# Side-chain swaps in a minibinder against an Erysipelotrichaceae protein

The target is a protein annotated as "Transcriptional", or one domain of it, from an Erysipelotrichaceae bacterium.

Target sequence: MKELIDALQQFLYLNRPSRNTGDLSVGERMVMMALSRHLPIDKKSMLPSELGIHLGLSRSAVTPLLNSLEAKNYLKREVNPHDRRQILIIPFSDKMNFHEKRQHQIEKNLSVLSMEEQKQLLDLIDKLNSYTTETRESNP

Starting binder sequence: SDYSEEEVEALVRAMYNLMKGDPEYIEELIRIVETSKDPNELYRRLEDLFDDFEDDWSYRYGNQ

The predicted pose of the binder on its target:
């Protein structure tokens, strides 16, 4: 029992998602998270000053991140047609989804197992999840 | 080896602003800042913490 628990804990730690191998730096990912978090559904752009406030960063710290993200096609910058002194940051909607990167990493880690081993693991996990669900329903 | 104190301070500030609604992450952020010996160790541990936070964010909001 203790050996199995230790192995499960080690597996979860070693197989946690990693962002270090993606195409974005941590700073770039923070920018994209701030854009995702602070753009409501009916607003598609943000001012660099607003982004700086959300991140607690100066314009000089934000600008290189924006340059890099634009070069990587995560966002564009456009002059505001209603105030030509303003530059608007417009993230691309298909770049705001972080789940694809996580799923790819998990698939890569599971590929070390044969198809039969993956099925056996699924059956065991389903059994454990079913027990947990039954216990929670019986003891609310 | 390549990270200045100024760069790491900016990272900490950005992480604080993104995490400030999550007390457990703020507690861990503070612990990392207090216990890291040099800027490279601090940066690596901050990246690990942000990876965890980004996962939680993606799970909570990425399916909406």

Every structure and every effect on binding reported here comes from computation, not experiment.

Trial 1. The A10L swap is predicted to help binding. In the binder's first helix, Ala10 only grazes target Leu57, whereas leucine packs against both Leu57 and Ala61. The longer side chain probably covers a hydrophobic patch that alanine leaves exposed. This variant becomes the working design.

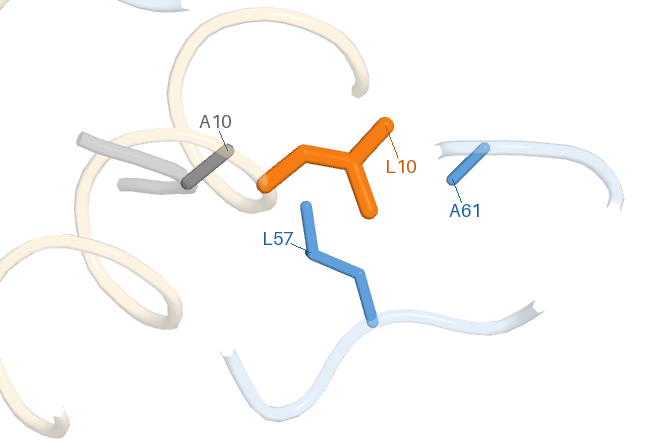
A10L with target Leu57 and Ala61; in close-ups the old side chain is gray, the new one orange and target residues blue. Dashes in these pictures mark polar contacts in a single prediction; the text counts only contacts that most of the models share.

Trial 2. The N17M/Y43F/F53Q/Y59W variant is modelled as a far worse binder than the working design and is dropped. It cannot be placed reliably, so only the old contacts are informative. Binder Asn17 hydrogen-bonds to the backbone of target Leu55, while Tyr43, Phe53 and Tyr59 in helix 3 meet target Val26, Met33 and Arg102, respectively. Losing the asparagine amide or the phenylalanine ring could be costly.

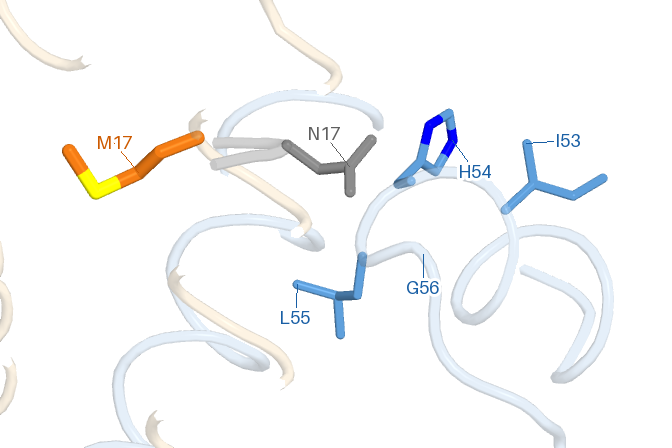
N17M, laid onto the earlier design's pose, with target Ile53, His54, Leu55 and Gly56.

Trial 3. The L11F/A14V/E54Q/R60Q variant shows much poorer predicted binding and is set aside. In the working design, Leu11 rests on target Met30, Ala14 lies against target Leu55 and Leu57, and Glu54 forms a salt bridge with target Arg29. Binder Arg60 has no lasting contact. Neutral glutamine cannot keep the bridge, which may contribute, although the variant's position is uncertain.

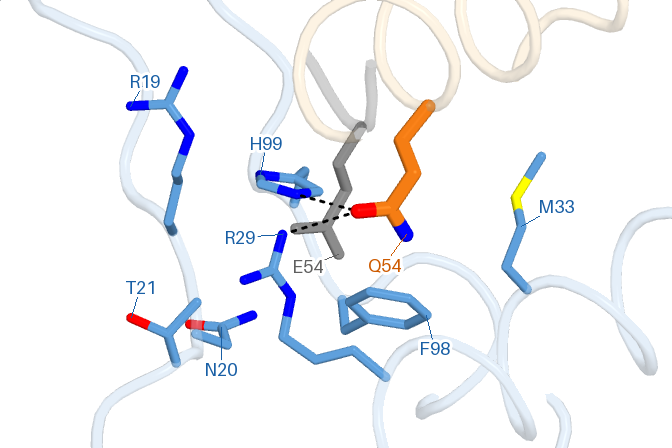
E54Q with nearby target residues, including Arg19, Arg29 and Met33.

Trial 4. E9M/E24G/D51S/S58Y leaves the binder's predicted hold on the target tighter, and all four swaps are carried forward. Binder positions 9 and 24 make no steady contact before or after. In helix 3, Ser51 replaces the aspartate's salt bridges to target Arg19 and Arg29 with a hydrogen bond to Arg29, against which binder Glu54 now also packs. Binder Tyr58 settles onto target Phe98, which serine only brushed. This aromatic packing is a plausible source of the gain, but no swap is isolated.

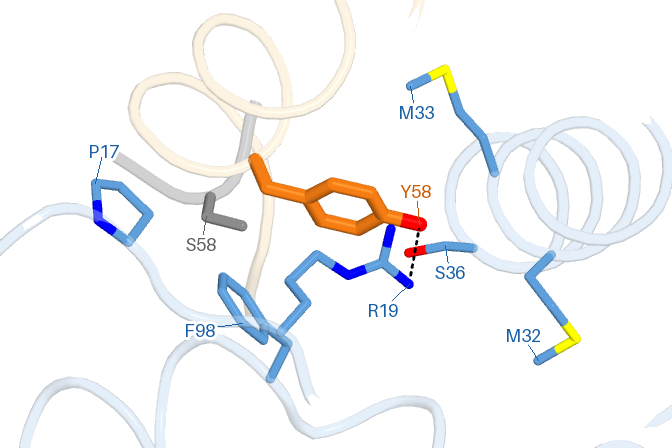
S58Y with target residues including Met33, Ser36 and Phe98.

Trial 5. The N17F/F50N/E54V/Y58H change is predicted to hurt binding severely and is not kept. Binder Phe50 normally lies across target Val26, Arg29, Met30 and Met33, a largely nonpolar surface that probably suits a small amide poorly. The swaps also remove the groups behind binder Asn17's hydrogen bond and Glu54's salt bridge, and alter the ring facing target Phe98. No dependable complex emerges to distinguish these effects.

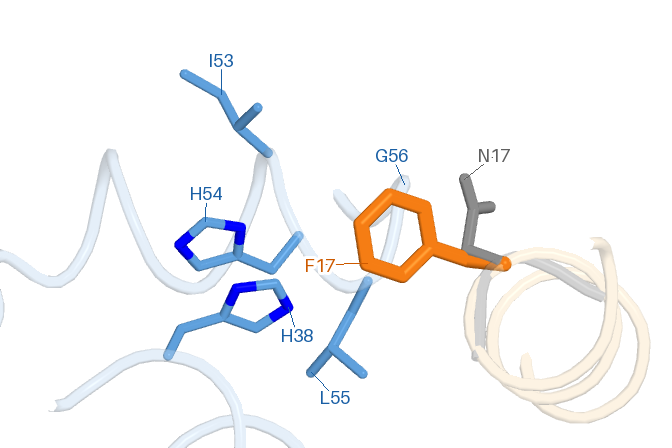
N17F, superimposed on the earlier design's pose, near target His54, Leu55 and Gly56.

Trial 6. The L10M/R13Y/M15V/E47R variant is expected to be a far worse binder than the working design, which stands. Binder Met10 and Val15 still reach target Leu57 and Met30, respectively, but Tyr13 loses the arginine's hydrogen bond to the backbone of target Gly56. At binder position 47, a salt bridge to target Arg29 gives way to packing on target Val26, from which binder Leu11 and Phe50 disengage. Reversing a charge near Arg29 may contribute to the loss.

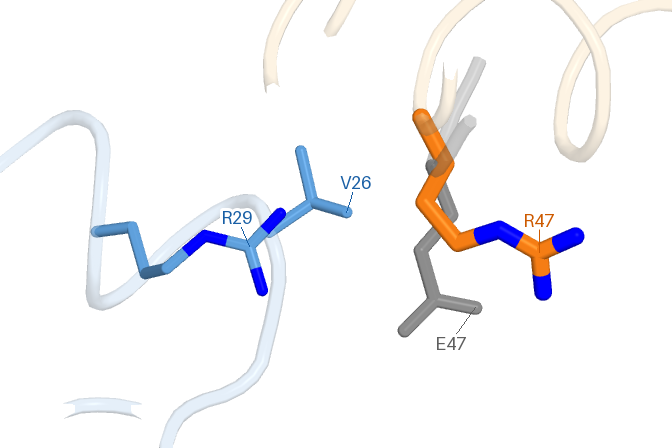
E47R with target Val26 and Arg29.

Trial 7. The L10F/L11G/E54K/Y58I variant shows far poorer computed binding and is discarded. Its placement is unresolved. Beforehand, binder Leu10, Leu11 and Tyr58 pack against target Leu57, Val26 and Phe98, respectively. Glycine removes a side chain and may destabilize helix 1, while Lys54 brings a positive charge where glutamate paired with target Arg29.

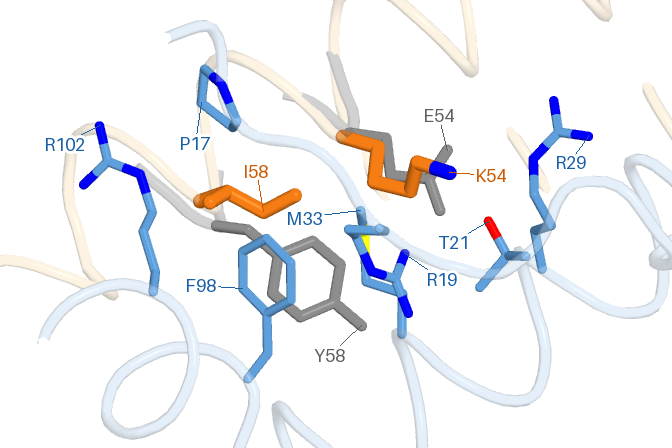
E54K/Y58I, laid onto the earlier design's pose, with target residues including Arg19, Arg29 and Phe98.

Trial 8. A14V/N17Q/F50Y/E54I leaves the modelled hold much looser, so the working design stays. The helix 1 swaps alter residues lying against target Leu55, and the helix 3 swaps alter those against target Arg29 and Met33. Losing the charge of binder Glu54 is again a possible cause, but without a trustworthy structure the blame cannot be apportioned.

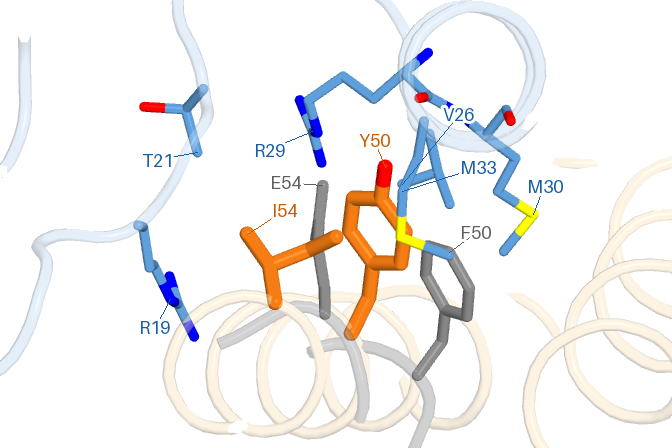
F50Y/E54I with target residues including Val26, Arg29, Met30 and Met33.

Trial 9. The M15W/Y43H/E47P/Y58S change is predicted to hurt binding greatly and is rejected. The replaced binder residues contact target Met30, Val26, Arg29 and Phe98, respectively, and the new contacts cannot be assigned. Proline removes a salt bridge and may distort helix 3, while Ser58 gives up the aromatic ring acquired in trial 4.

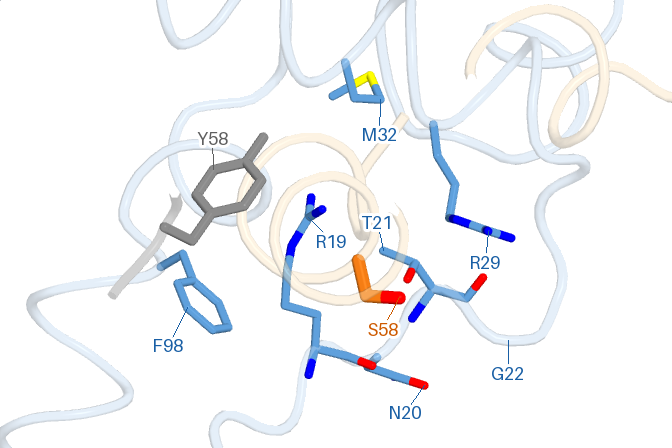
Y58S, overlaid on the earlier design's pose, with target residues including Met32 and Phe98.

Trial 10. The A14M/M15Y/G62H/Q64T variant is modelled as about as good a binder as the working design and is not adopted. Binder Met14 extends to target Gly27 and Met30, Tyr15 stays on target Met30, and the loop residue His62 packs against target His99; position 64 remains unengaged. Among other shifts, binder Asp22 gains a salt bridge to target Arg37, but Asn17 loses its hydrogen bond and Arg13 its packing. Gains and losses may cancel, and binder positions 14 and 15 evidently can accommodate larger residues.

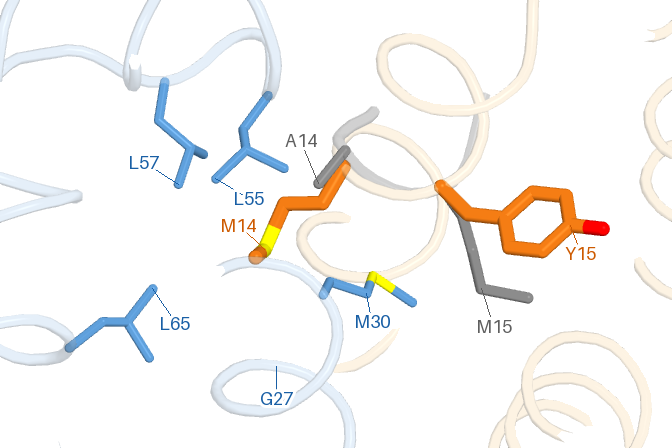
A14M/M15Y with target Gly27, Met30, Leu55, Leu57 and Leu65.

Trial 11. The L18F/S51A/E54N/D55Y variant shows much poorer predicted binding and is dropped. Binder Leu18, in helix 1, nestles among target Met30, Met33, Ala34 and Leu55, where a rigid ring may not fit. Ala51 and Asn54 forfeit the serine hydroxyl and glutamate charge that engage target Arg29, whereas the replaced Asp55 only skims target Pro17. The variant has no reliable bound arrangement, so these explanations are tentative.

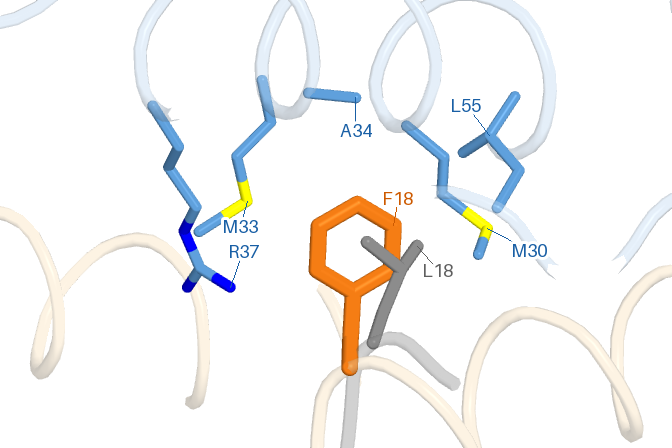
L18F with target Met30, Met33, Ala34, Arg37 and Leu55.

Trial 12. M15A/E27R/D38T/D56E leaves the computed hold tighter, and the variant becomes the working design. Binder Ala15 retains little of methionine's contact with target Met30, but binder Leu46 now packs there, while Leu11 eases off target Val26. The other swapped positions lack steady target contacts in either form. A smaller residue 15 may let the helices settle differently, although the contacts do not clearly explain the gain.

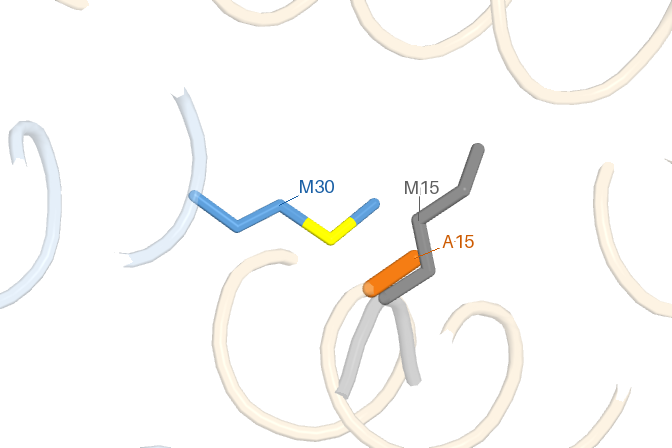
M15A with target Met30.

Trial 13. The N63T swap is predicted to be roughly neutral for binding and is not retained. In the binder's terminal loop, Asn63 packs against target His99, which threonine scarcely reaches. This peripheral contact appears to matter little.

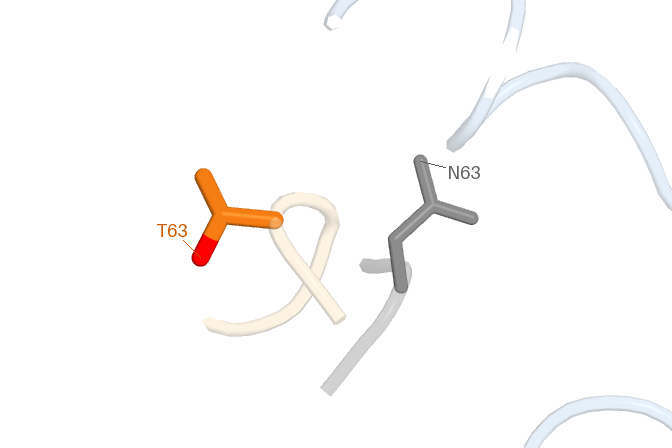
N63T, with the old binder laid onto the new pose and no target residue close enough to draw.

Trial 14. The D55E variant is expected to bind about as well as the working design, which keeps Asp55. The aspartate, in helix 3, forms a salt bridge with target Arg19, whereas glutamate merely brushes target Pro17. That bridge seems dispensable, perhaps because binder Glu54 also pairs with Arg19.

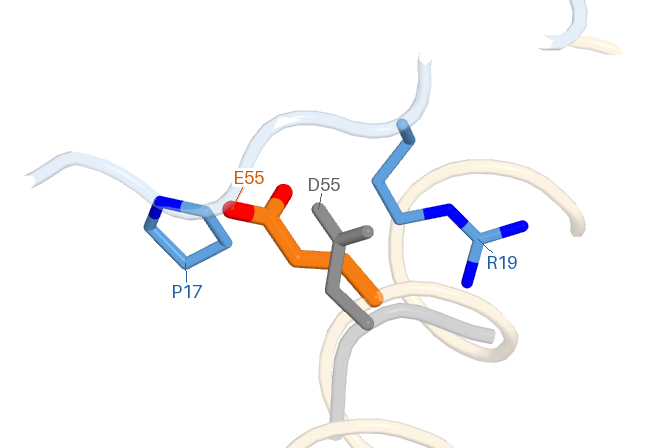
D55E with target Pro17 and Arg19.

Trial 15. The R31E variant shows essentially unchanged predicted binding and is not carried forward. Binder position 31 lies in helix 2 and makes no steady target contact with either side chain, which probably explains why the charge reversal is tolerated.

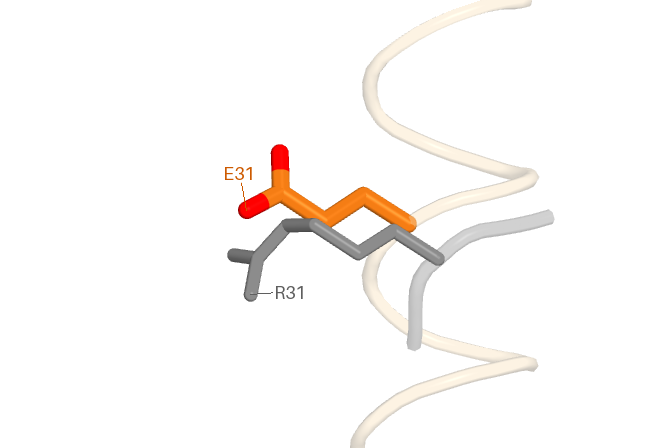
R31E, with no target residue near enough to be shown.

Trial 16. F50Y leaves the modelled hold about as it was, and the working design keeps Phe50. Tyrosine covers the same target residues: Val26, Arg29, Met30 and Met33. Binder Asp55 gains packing on target Pro17, while binder Leu46 and Tyr58 lose theirs on target Met30 and Met33. Either ring appears to serve, suggesting that this swap alone does not account for the loss in trial 8.

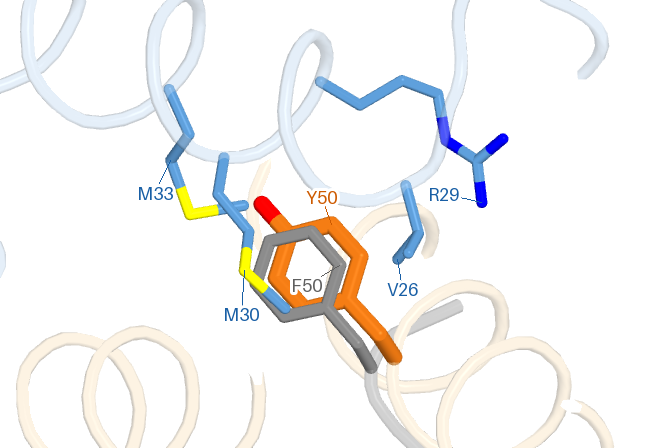
F50Y with target Val26, Arg29, Met30 and Met33.

Trial 17. The L11Y/F50Q/E54Y/N63T change is predicted to hurt binding severely and is discarded. No credible placement is obtained. Binder Leu11 makes only glancing contacts beforehand, and N63T is neutral alone. Suspicion therefore falls mainly on losing the Phe50 ring and Glu54's salt bridges to target Arg19 and Arg29, although a bulky Tyr11 could also interfere.

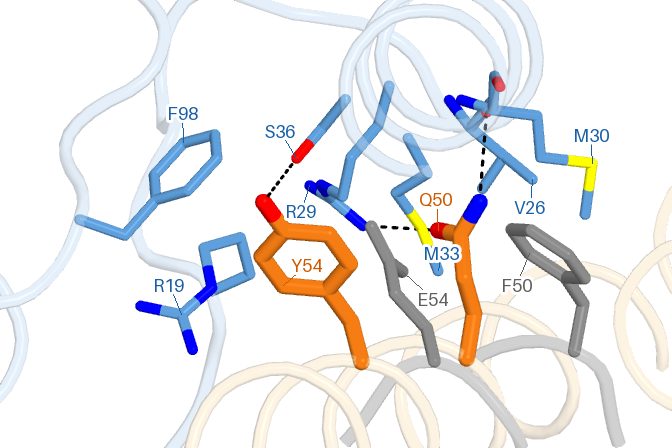
F50Q/E54Y with target residues including Arg19, Val26, Arg29 and Met33.

The best design overall is that of trial 12, which accumulates E9M/A10L/M15A/E24G/E27R/D38T/D51S/D56E/S58Y. It is predicted to bind far better than the starting design, and its interface is modelled with confidence.

Final sequence: SDYSEEEVMLLVRAAYNLMKGDPGYIRELIRIVETSKTPNELYRRLEDLFSDFEDEWYYRYGNQ

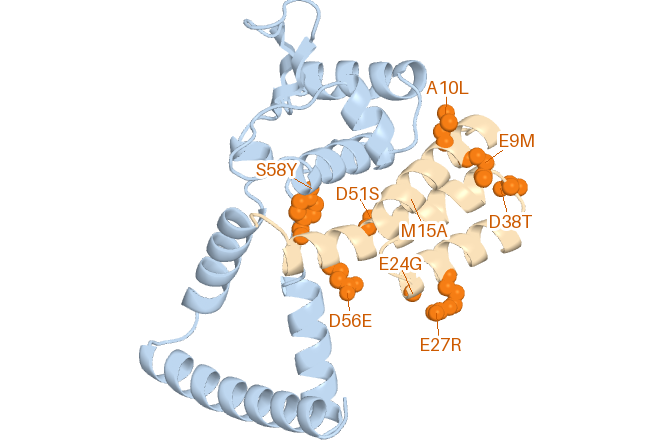
The final complex, with the target pale blue, the binder pale orange and side chains that differ from the start as orange spheres.

The predictions favor a binder that covers the target's hydrophobic surface with helices 1 and 3. In helix 1, Leu10, the only individually isolated gain, joins Ala14 on target Leu57. Binder Leu18 fills the space between target Met30, Met33 and Leu55, and the Asn17 amide bonds to the target backbone. Helix 3 supplies aromatic rings: phenylalanine or tyrosine at 50, Phe53 and Trp57 on target Met33, and Tyr58 on target Phe98. Beside them, the predictions favor an acidic Glu54 facing target Arg19 and Arg29. Every variant lacking it fares far worse, though always with other swaps present.

On the same combined evidence, the changes to avoid are positive charges near target Arg29, polar nonaromatic residues at binder position 50, replacement of binder Asn17, and glycine or proline within the contacting helices. Binder position 15 can be small or large, and the single swaps tried at 31, 55 and 63 make little predicted difference.